User: The target is a SUKH-4 immunity protein from a Micromonosporaceae toxin-antitoxin system.

Target: MARMDIMPGVGVEAVKIGDPRSDVERRLGPPAHAGKRPRAVYDSVDPMLVVTYDEDDIVELVEIGYGVDNQVYFDGVQLTYRFMDEVMADLAAKGQLGTPSDIGFDLRAGFAIYSMDSLTAQDLDPDAPEDDPRRVVEGVSVAPYAYFTADPPPLDGTDEELDAWLRKRGMLPAES

Starting minibinder: MERLLERVRKVIAFLFPNEADREKAEALFFEQFEKSEDPEETFEIFFRYLPAFYKHYYRLISR

A model of the two together, with the target as the first chain:
Amino acid sequence: MARMDIMPGVGVEAVKIGDPRSDVERRLGPPAHAGKRPRAVYDSVDPMLVVTYDEDDIVELVEIGYGVDNQVYFDGVQLTYRFMDEVMADLAAKGQLGTPSDIGFDLRAGFAIYSMDSLTAQDLDPDAPEDDPRRVVEGVSVAPYAYFTADPPPLDGTDEELDAWLRKRGMLPAES
Amino acid sequence: MERLLERVRKVIAFLFPNEADREKAEALFFEQFEKSEDPEETFEIFFRYLPAFYKHYYRLISR
Repeated sequence: MARMDIMPGVGVEAVKIGDPRSDVERRLGPPAHAGKRPRAVYDSVDPMLVVTYDEDDIVELVEIGYGVDNQVYFDGVQLTYRFMDEVMADLAAKGQLGTPSDIGFDLRAGFAIYSMDSLTAQDLDPDAPEDDPRRVVEGVSVAPYAYFTADPPPLDGTDEELDAWLRKRGMLPAES
Repeated sequence: MERLLERVRKVIAFLFPNEADREKAEALFFEQFEKSEDPEETFEIFFRYLPAFYKHYYRLISR
């Protein structure tokens, strides 16, 4: 079966940190929606990719969800559509070092796994209790580790400080 | 709290220019927000992990 393998800190075969947008779109075709955007959705592949470009149109982050027919792998470990604790145990057995985050784990090699609490334990184990707290890996982010250690949003700051933080990440339109 | 909600709406409007998609994405955020024991934590998580939330919302809205 086909699968999507990540290269920590680097990306996937089709999209790598440092690629120009033009090269990505030559390989994958146009994004799913019209117009040039800081984040582009490429649904010509399974799992779907969401790519974040910097202000020079260079890839800085690759986001990957769980797939329909394919899942995301690293070093033979299936990451997506598995219980997060089991994934972390397998990664630890391969010498991978991870730090907890609010939504999952940040791996020092340059990727993060996370849950959006959209899949439940019952989706993977039909016999699980309805309130089973086990989290399911629903996505993987790939970037150099430094990306994941960026400063938190300045919620206590001024509106201007928060807006600047968001614009730097392509979440608000750039100032003209 | 109101200023942070305004920023959430602006971010969602930028991510989802189509009005129907925007309304769906806002509904997804507010479902999480209403369940939260700590509203300020909800804002921090949303903004901090926005690329993951964008991917997640896009997947749910587009299916």

Expert: All structures and binding effects here are computed estimates, untested by experiment.

User: Binder Ala52 touches target Tyr114, Phe53 touches Met116, and Tyr54 touches Arg39, Val41 and Val50. Would alanine 52 to isoleucine, phenylalanine 53 to leucine and tyrosine 54 to glutamate hurt the binder's grip?

Expert: Yes, predicted binding weakens greatly, with no reliable placement on the target. Glutamate may suit the two valines poorly, though the substitutions' effects cannot be separated.

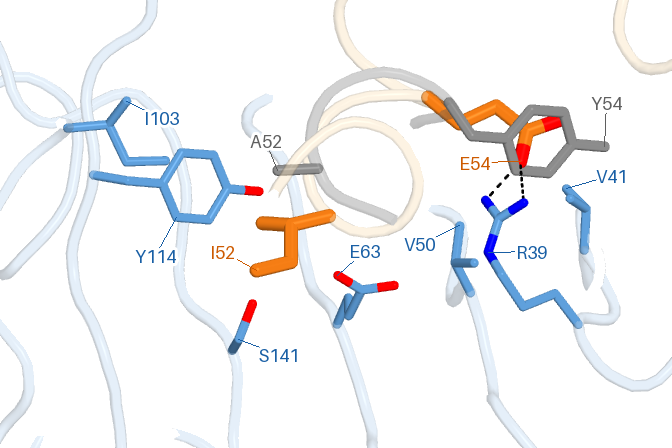
Tyrosine 54 to glutamate and alanine 52 to isoleucine (old gray, new orange) near target Arg39, Val50 and Tyr114 (blue). Throughout, dashed lines are the polar contacts of just the one model drawn; the text follows the consensus of the predictions, so the two can differ.

User: Binder Leu15 hydrogen-bonds through its backbone to target Arg37. Does leucine 15 to glutamine make the association less stable?

Expert: No, the modeled association becomes more stable, making this the running best. Gln15 hydrogen-bonds to target Arg39 and the Gly170 backbone, a polar bridge that leucine cannot make and that probably explains the gain.

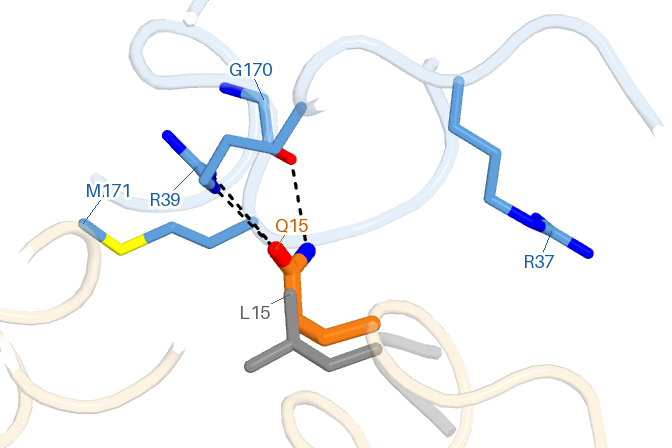
Leucine 15 to glutamine near target Arg37, Arg39 and Gly170.

User: Binder Tyr49 rests against target Asp102 and Ile103, hydrogen-bonding to the former. Is tyrosine 49 to valine a gain, a loss or neutral for binding?

Expert: A large predicted loss, with no dependable complex. Valine lacks the hydroxyl and is probably too short to replace the ring.

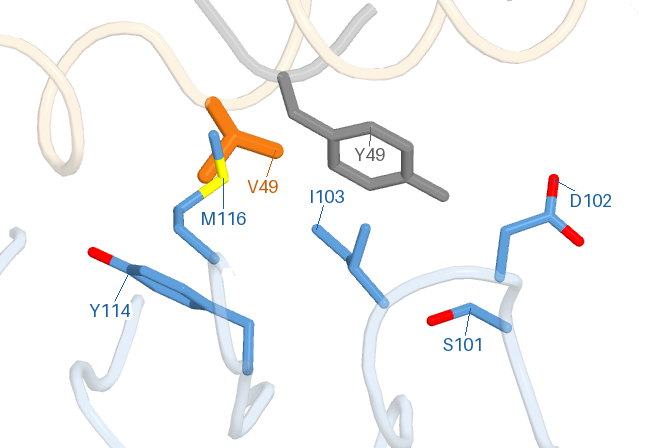
Tyrosine 49 to valine near target Asp102 and Ile103.

User: Binder Phe14 contacts target Pro38 and Gly170 through Pro173, Glu41 sits near Asp102, and Phe53 touches Met116. Would phenylalanine 14 to tyrosine, glutamate 41 to lysine and phenylalanine 53 to isoleucine loosen the grip?

Expert: No, predicted binding improves, and all three join the running best. Tyr14 and Ile53 keep the same partners, Lys41 salt-bridges target Asp102, and binder Tyr54 gains a hydrogen bond to target Arg37. Replacing repulsion with attraction plausibly helps, but that substitution is not isolated.

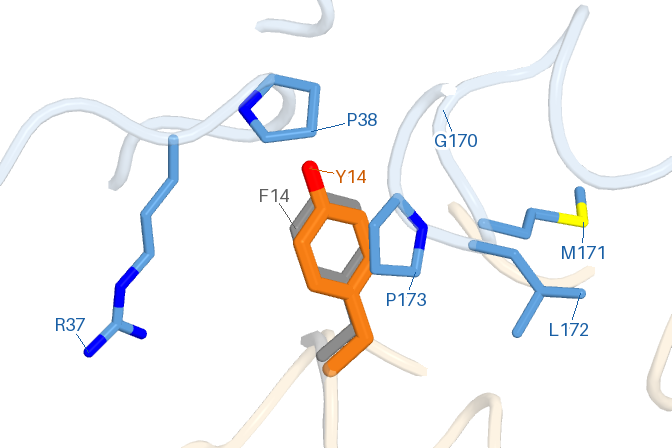
Phenylalanine 14 to tyrosine near target Pro38, Met171 and Pro173.

User: Binder Arg7 salt-bridges target Asp159 and Asp163, Phe47 contacts Pro153, Leu155 and Leu166, and Arg48 touches Pro153. Do arginine 7 to aspartate, phenylalanine 47 to leucine and arginine 48 to asparagine destabilize the association?

Expert: Yes, predicted stability falls sharply, and no convincing arrangement emerges. Aspartate probably repels the acidic patch, while leucine may underfill the hydrophobic one.

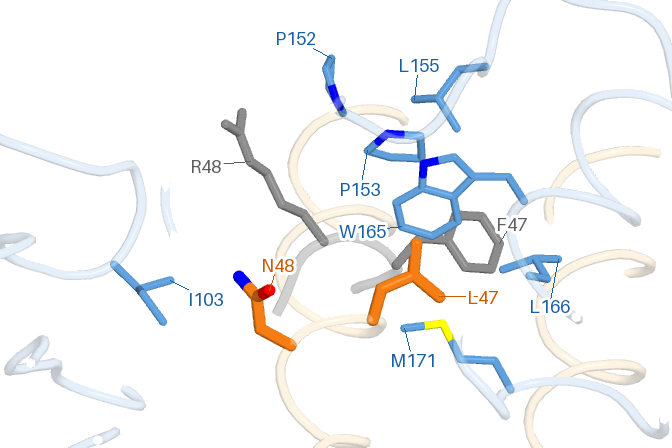
Phenylalanine 47 to leucine and arginine 48 to asparagine, overlaid on the earlier pose near target Pro153 and Leu155.

User: Binder Glu40 and Phe43 graze target Leu155, and Ile45 touches Asp102. How would you label glutamate 40 to lysine, phenylalanine 43 to aspartate and isoleucine 45 to lysine?

Expert: A large predicted loss, with placement uncertain. Such sparse contacts hardly explain it; losing hydrophobic side chains might disturb the binder's own fold.

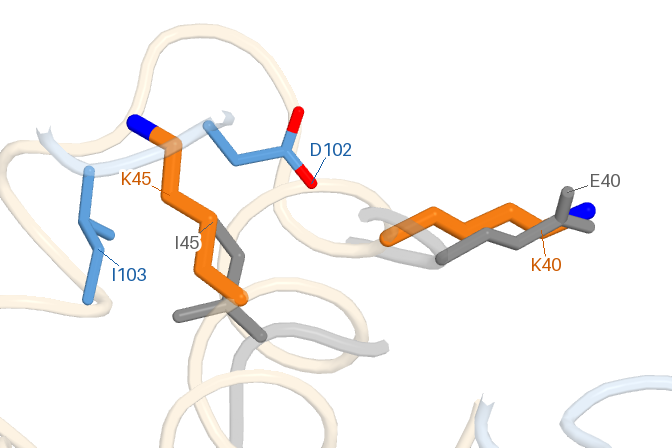
Isoleucine 45 to lysine and glutamate 40 to lysine, with target Asp102 and Ile103.

User: Binder Leu50 leans on target Met171. Would leucine 50 to isoleucine hurt the grip?

Expert: Yes, binding is expected to weaken. Ile50 still touches Met171, but binder Tyr54 loses its bond to target Arg37. Branching nearer the backbone may shift the helix's fit.

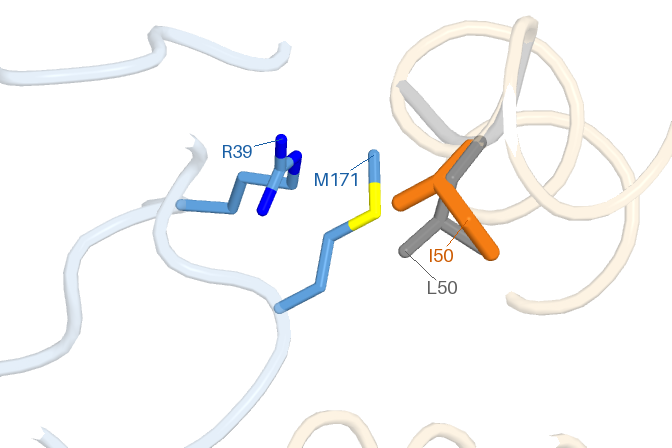
Leucine 50 to isoleucine near target Arg39 and Met171.

User: Binder Phe47 contacts target Pro153, Leu155 and Leu166, Leu50 touches Met171, and Ile53 touches Met116. Do phenylalanine 47 to tryptophan, leucine 50 to phenylalanine and isoleucine 53 to arginine make the association less stable?

Expert: Yes, far less stable in the prediction. Trp47 adds target Leu162, Trp165 and Met171, and Phe50 adds Arg39, but Arg53 only brushes Met116. Despite touching more, the larger rings may crowd the interface.

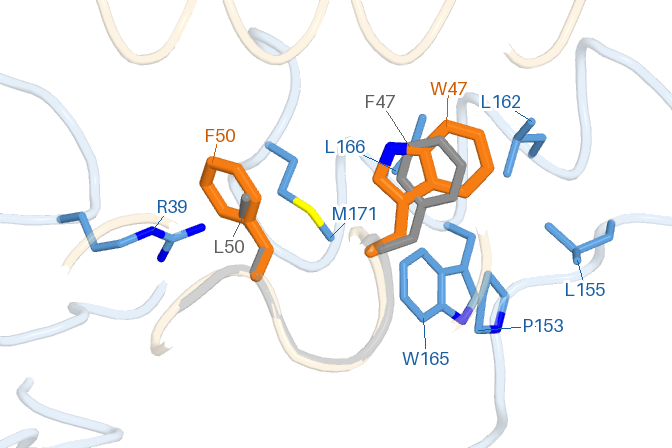
Phenylalanine 47 to tryptophan and leucine 50 to phenylalanine near target Arg39, Trp165 and Met171.

User: Binder Tyr14 contacts target Pro38 and Gly170 through Pro173, Tyr49 contacts Asp102 and Ile103, and Lys55 contacts Val50, Glu63 through Gly65, and Tyr114. Gain, loss or neutral for tyrosine 14 to tryptophan, tyrosine 49 to methionine and lysine 55 to arginine?

Expert: A large computed loss, without a trustworthy bound structure. Removing Tyr49 is a plausible cause, given the valine variant, though the others may contribute.

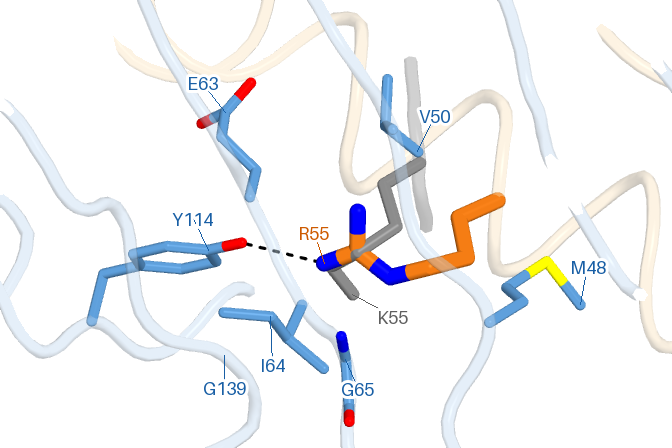
Lysine 55 to arginine near target Val50, Glu63 and Tyr114.

User: Binder Tyr14 contacts target Pro38 and Gly170 through Pro173, Gln15 bonds to Arg39 and Gly170, and Glu44 neighbors Asp102. Would tyrosine 14 to tryptophan, glutamine 15 to asparagine and glutamate 44 to arginine hurt the grip?

Expert: Yes, predicted binding is much weaker. Trp14 trades target Gly170 for Arg37, Asn15 bonds to Met171's backbone instead of Gly170's, and Arg44 takes the Asp102 salt bridge from binder Lys41. The swapped bridge may add little while the loop fits less well.

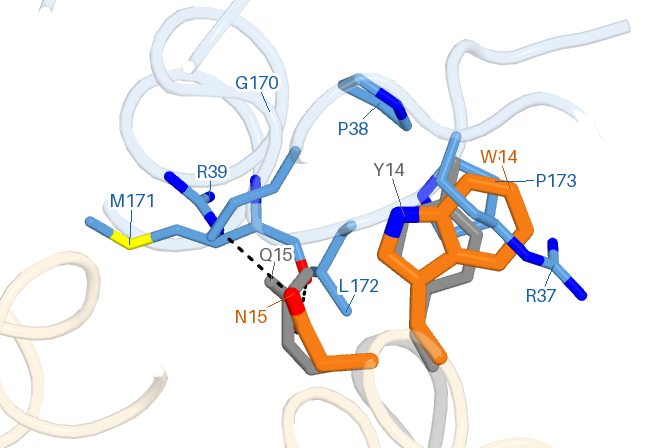
Tyrosine 14 to tryptophan and glutamine 15 to asparagine near target Arg39, Gly170 and Met171.

User: Binder Arg7 pairs with target Asp159 and Asp163 and touches Leu162. Does arginine 7 to lysine destabilize the association?

Expert: No, predicted stability is about the same, so Arg7 stays. Lysine bridges Asp163 and touches target Leu162 and Leu166, suggesting that a long, positive side chain suffices.

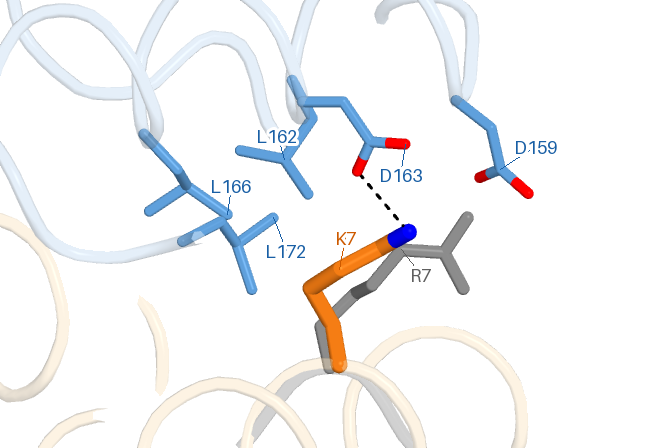
Arginine 7 to lysine near target Asp159 and Asp163.

User: Binder Arg59 lies against target Tyr66 and hydrogen-bonds to it. What label fits arginine 59 to histidine?

Expert: Neutral for predicted binding, and the running best stands. His59 finds no consistent partner, so the Tyr66 contact seems dispensable. Binder Tyr54 also loses its bond to target Arg37, suggesting that this loss alone costs little.

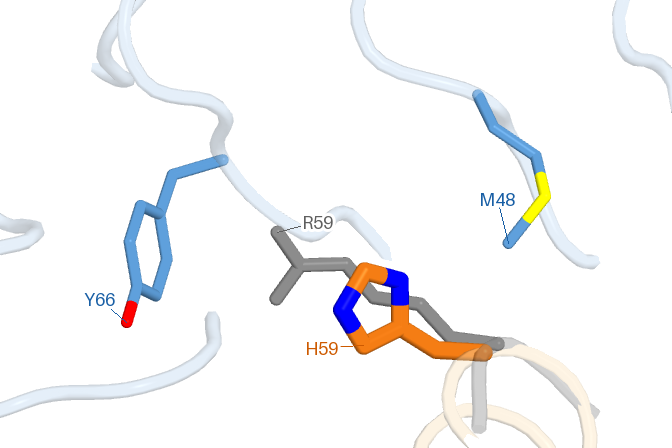
Arginine 59 to histidine near target Met48 and Tyr66.

User: Binder Phe47 contacts target Pro153, Leu155 and Leu166, Ala52 touches Tyr114, and Tyr54 meets Arg37, Arg39, Val41 and Val50. Would phenylalanine 47 to leucine, alanine 52 to leucine and tyrosine 54 to arginine weaken the grip?

Expert: Yes, modeled binding suffers badly, with no credible docking. Arg54 may repel the target arginines, and Leu52 may be too bulky, but individual effects are unresolved.

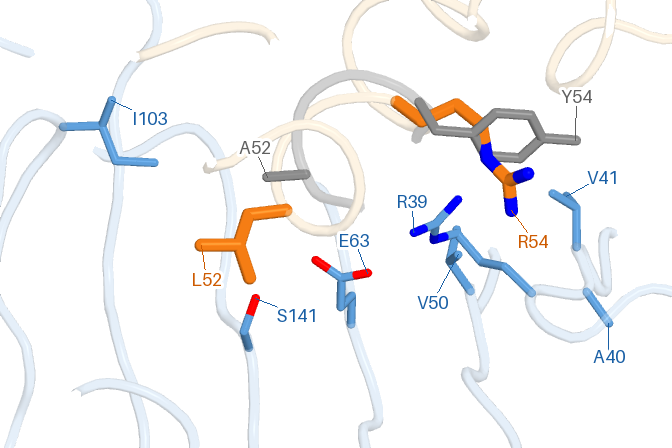
Tyrosine 54 to arginine and alanine 52 to leucine near target Arg39, Val50 and Ile103.

User: Binder Val11 contacts target Leu166, Met171 and Leu172, Tyr49 contacts Asp102 and Ile103, and Arg59 meets Tyr66. Do valine 11 to tryptophan, tyrosine 49 to isoleucine and arginine 59 to tryptophan make the association less stable?

Expert: Yes, expected stability drops steeply, leaving the binder's position unclear. Losing Tyr49 is again suspect, and Trp11 may overfill its space.

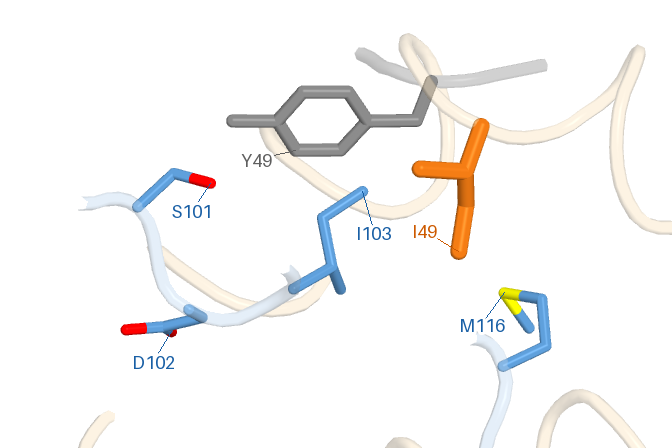
Tyrosine 49 to isoleucine near target Asp102 and Ile103.

User: Binder Val11 nestles among target Leu166, Met171 and Leu172. Is valine 11 to arginine a gain, a loss or neutral?

Expert: A large predicted loss. Arg11 keeps only Leu172, and binder Tyr14 loses target Gly170 and Met171. A long, charged side chain probably disrupts this hydrophobic cluster.

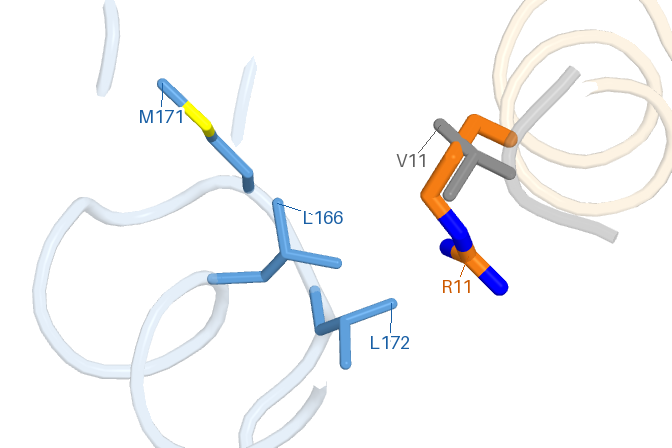
Valine 11 to arginine near target Leu166, Met171 and Leu172.

User: Binder Lys10 skims target Leu172, Phe47 contacts Pro153, Leu155 and Leu166, and Leu50 touches Met171. Would lysine 10 to methionine, phenylalanine 47 to glutamine and leucine 50 to methionine hurt the grip?

Expert: Yes, predicted binding is far weaker, with no well-defined complex. Polar glutamine probably suits the hydrophobic patch poorly, though it may not act alone.

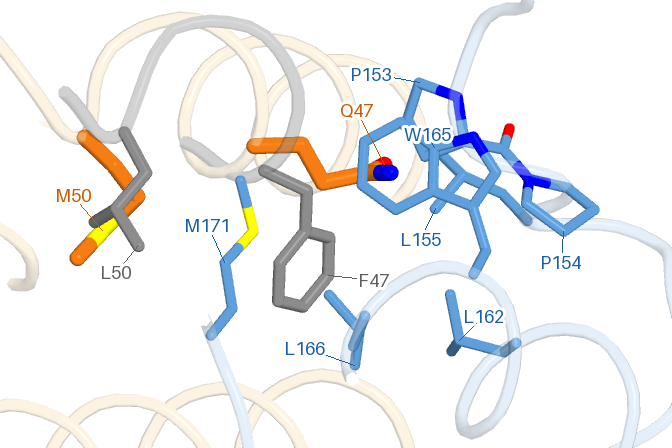
Phenylalanine 47 to glutamine and leucine 50 to methionine, overlaid on the earlier pose near target Leu155, Leu166 and Met171.

User: Which design is best overall, and what does this target want?

Expert: The variant carrying Tyr14, Gln15, Lys41 and Ile53, predicted to bind far better than the start: MERLLERVRKVIAYQFPNEADREKAEALFFEQFEKSEDPEKTFEIFFRYLPAIYKHYYRLISR

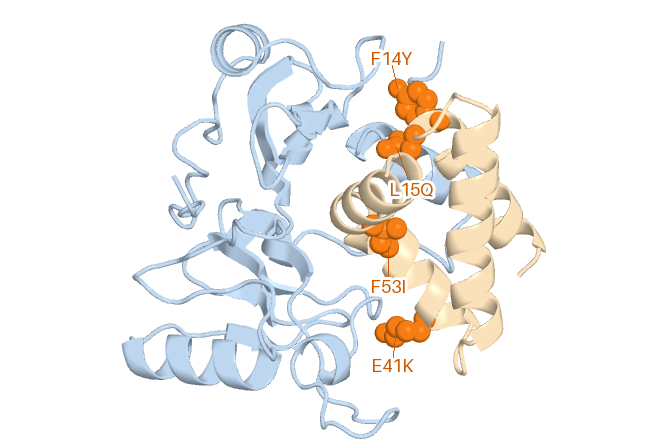
The final complex, with the target pale blue, the binder pale orange and substituted side chains as orange spheres.

On the binder's first helix, the predictions favor a positive residue at 7 facing target Asp163, a compact hydrophobic one at 11, and tyrosine at 14 with glutamine at 15 against the target's Gly170 loop. On the third helix, they favor tyrosine at 49 by target Asp102 and leucine at 50 against Met171. Combined substitutions more tentatively support lysine at 41, phenylalanine at 47, alanine at 52, isoleucine at 53 and tyrosine at 54, while 59 appears tolerant. The predictions discourage charge within hydrophobic patches, acids facing target aspartates, removal of Tyr49, and extra bulk where side chains already fit.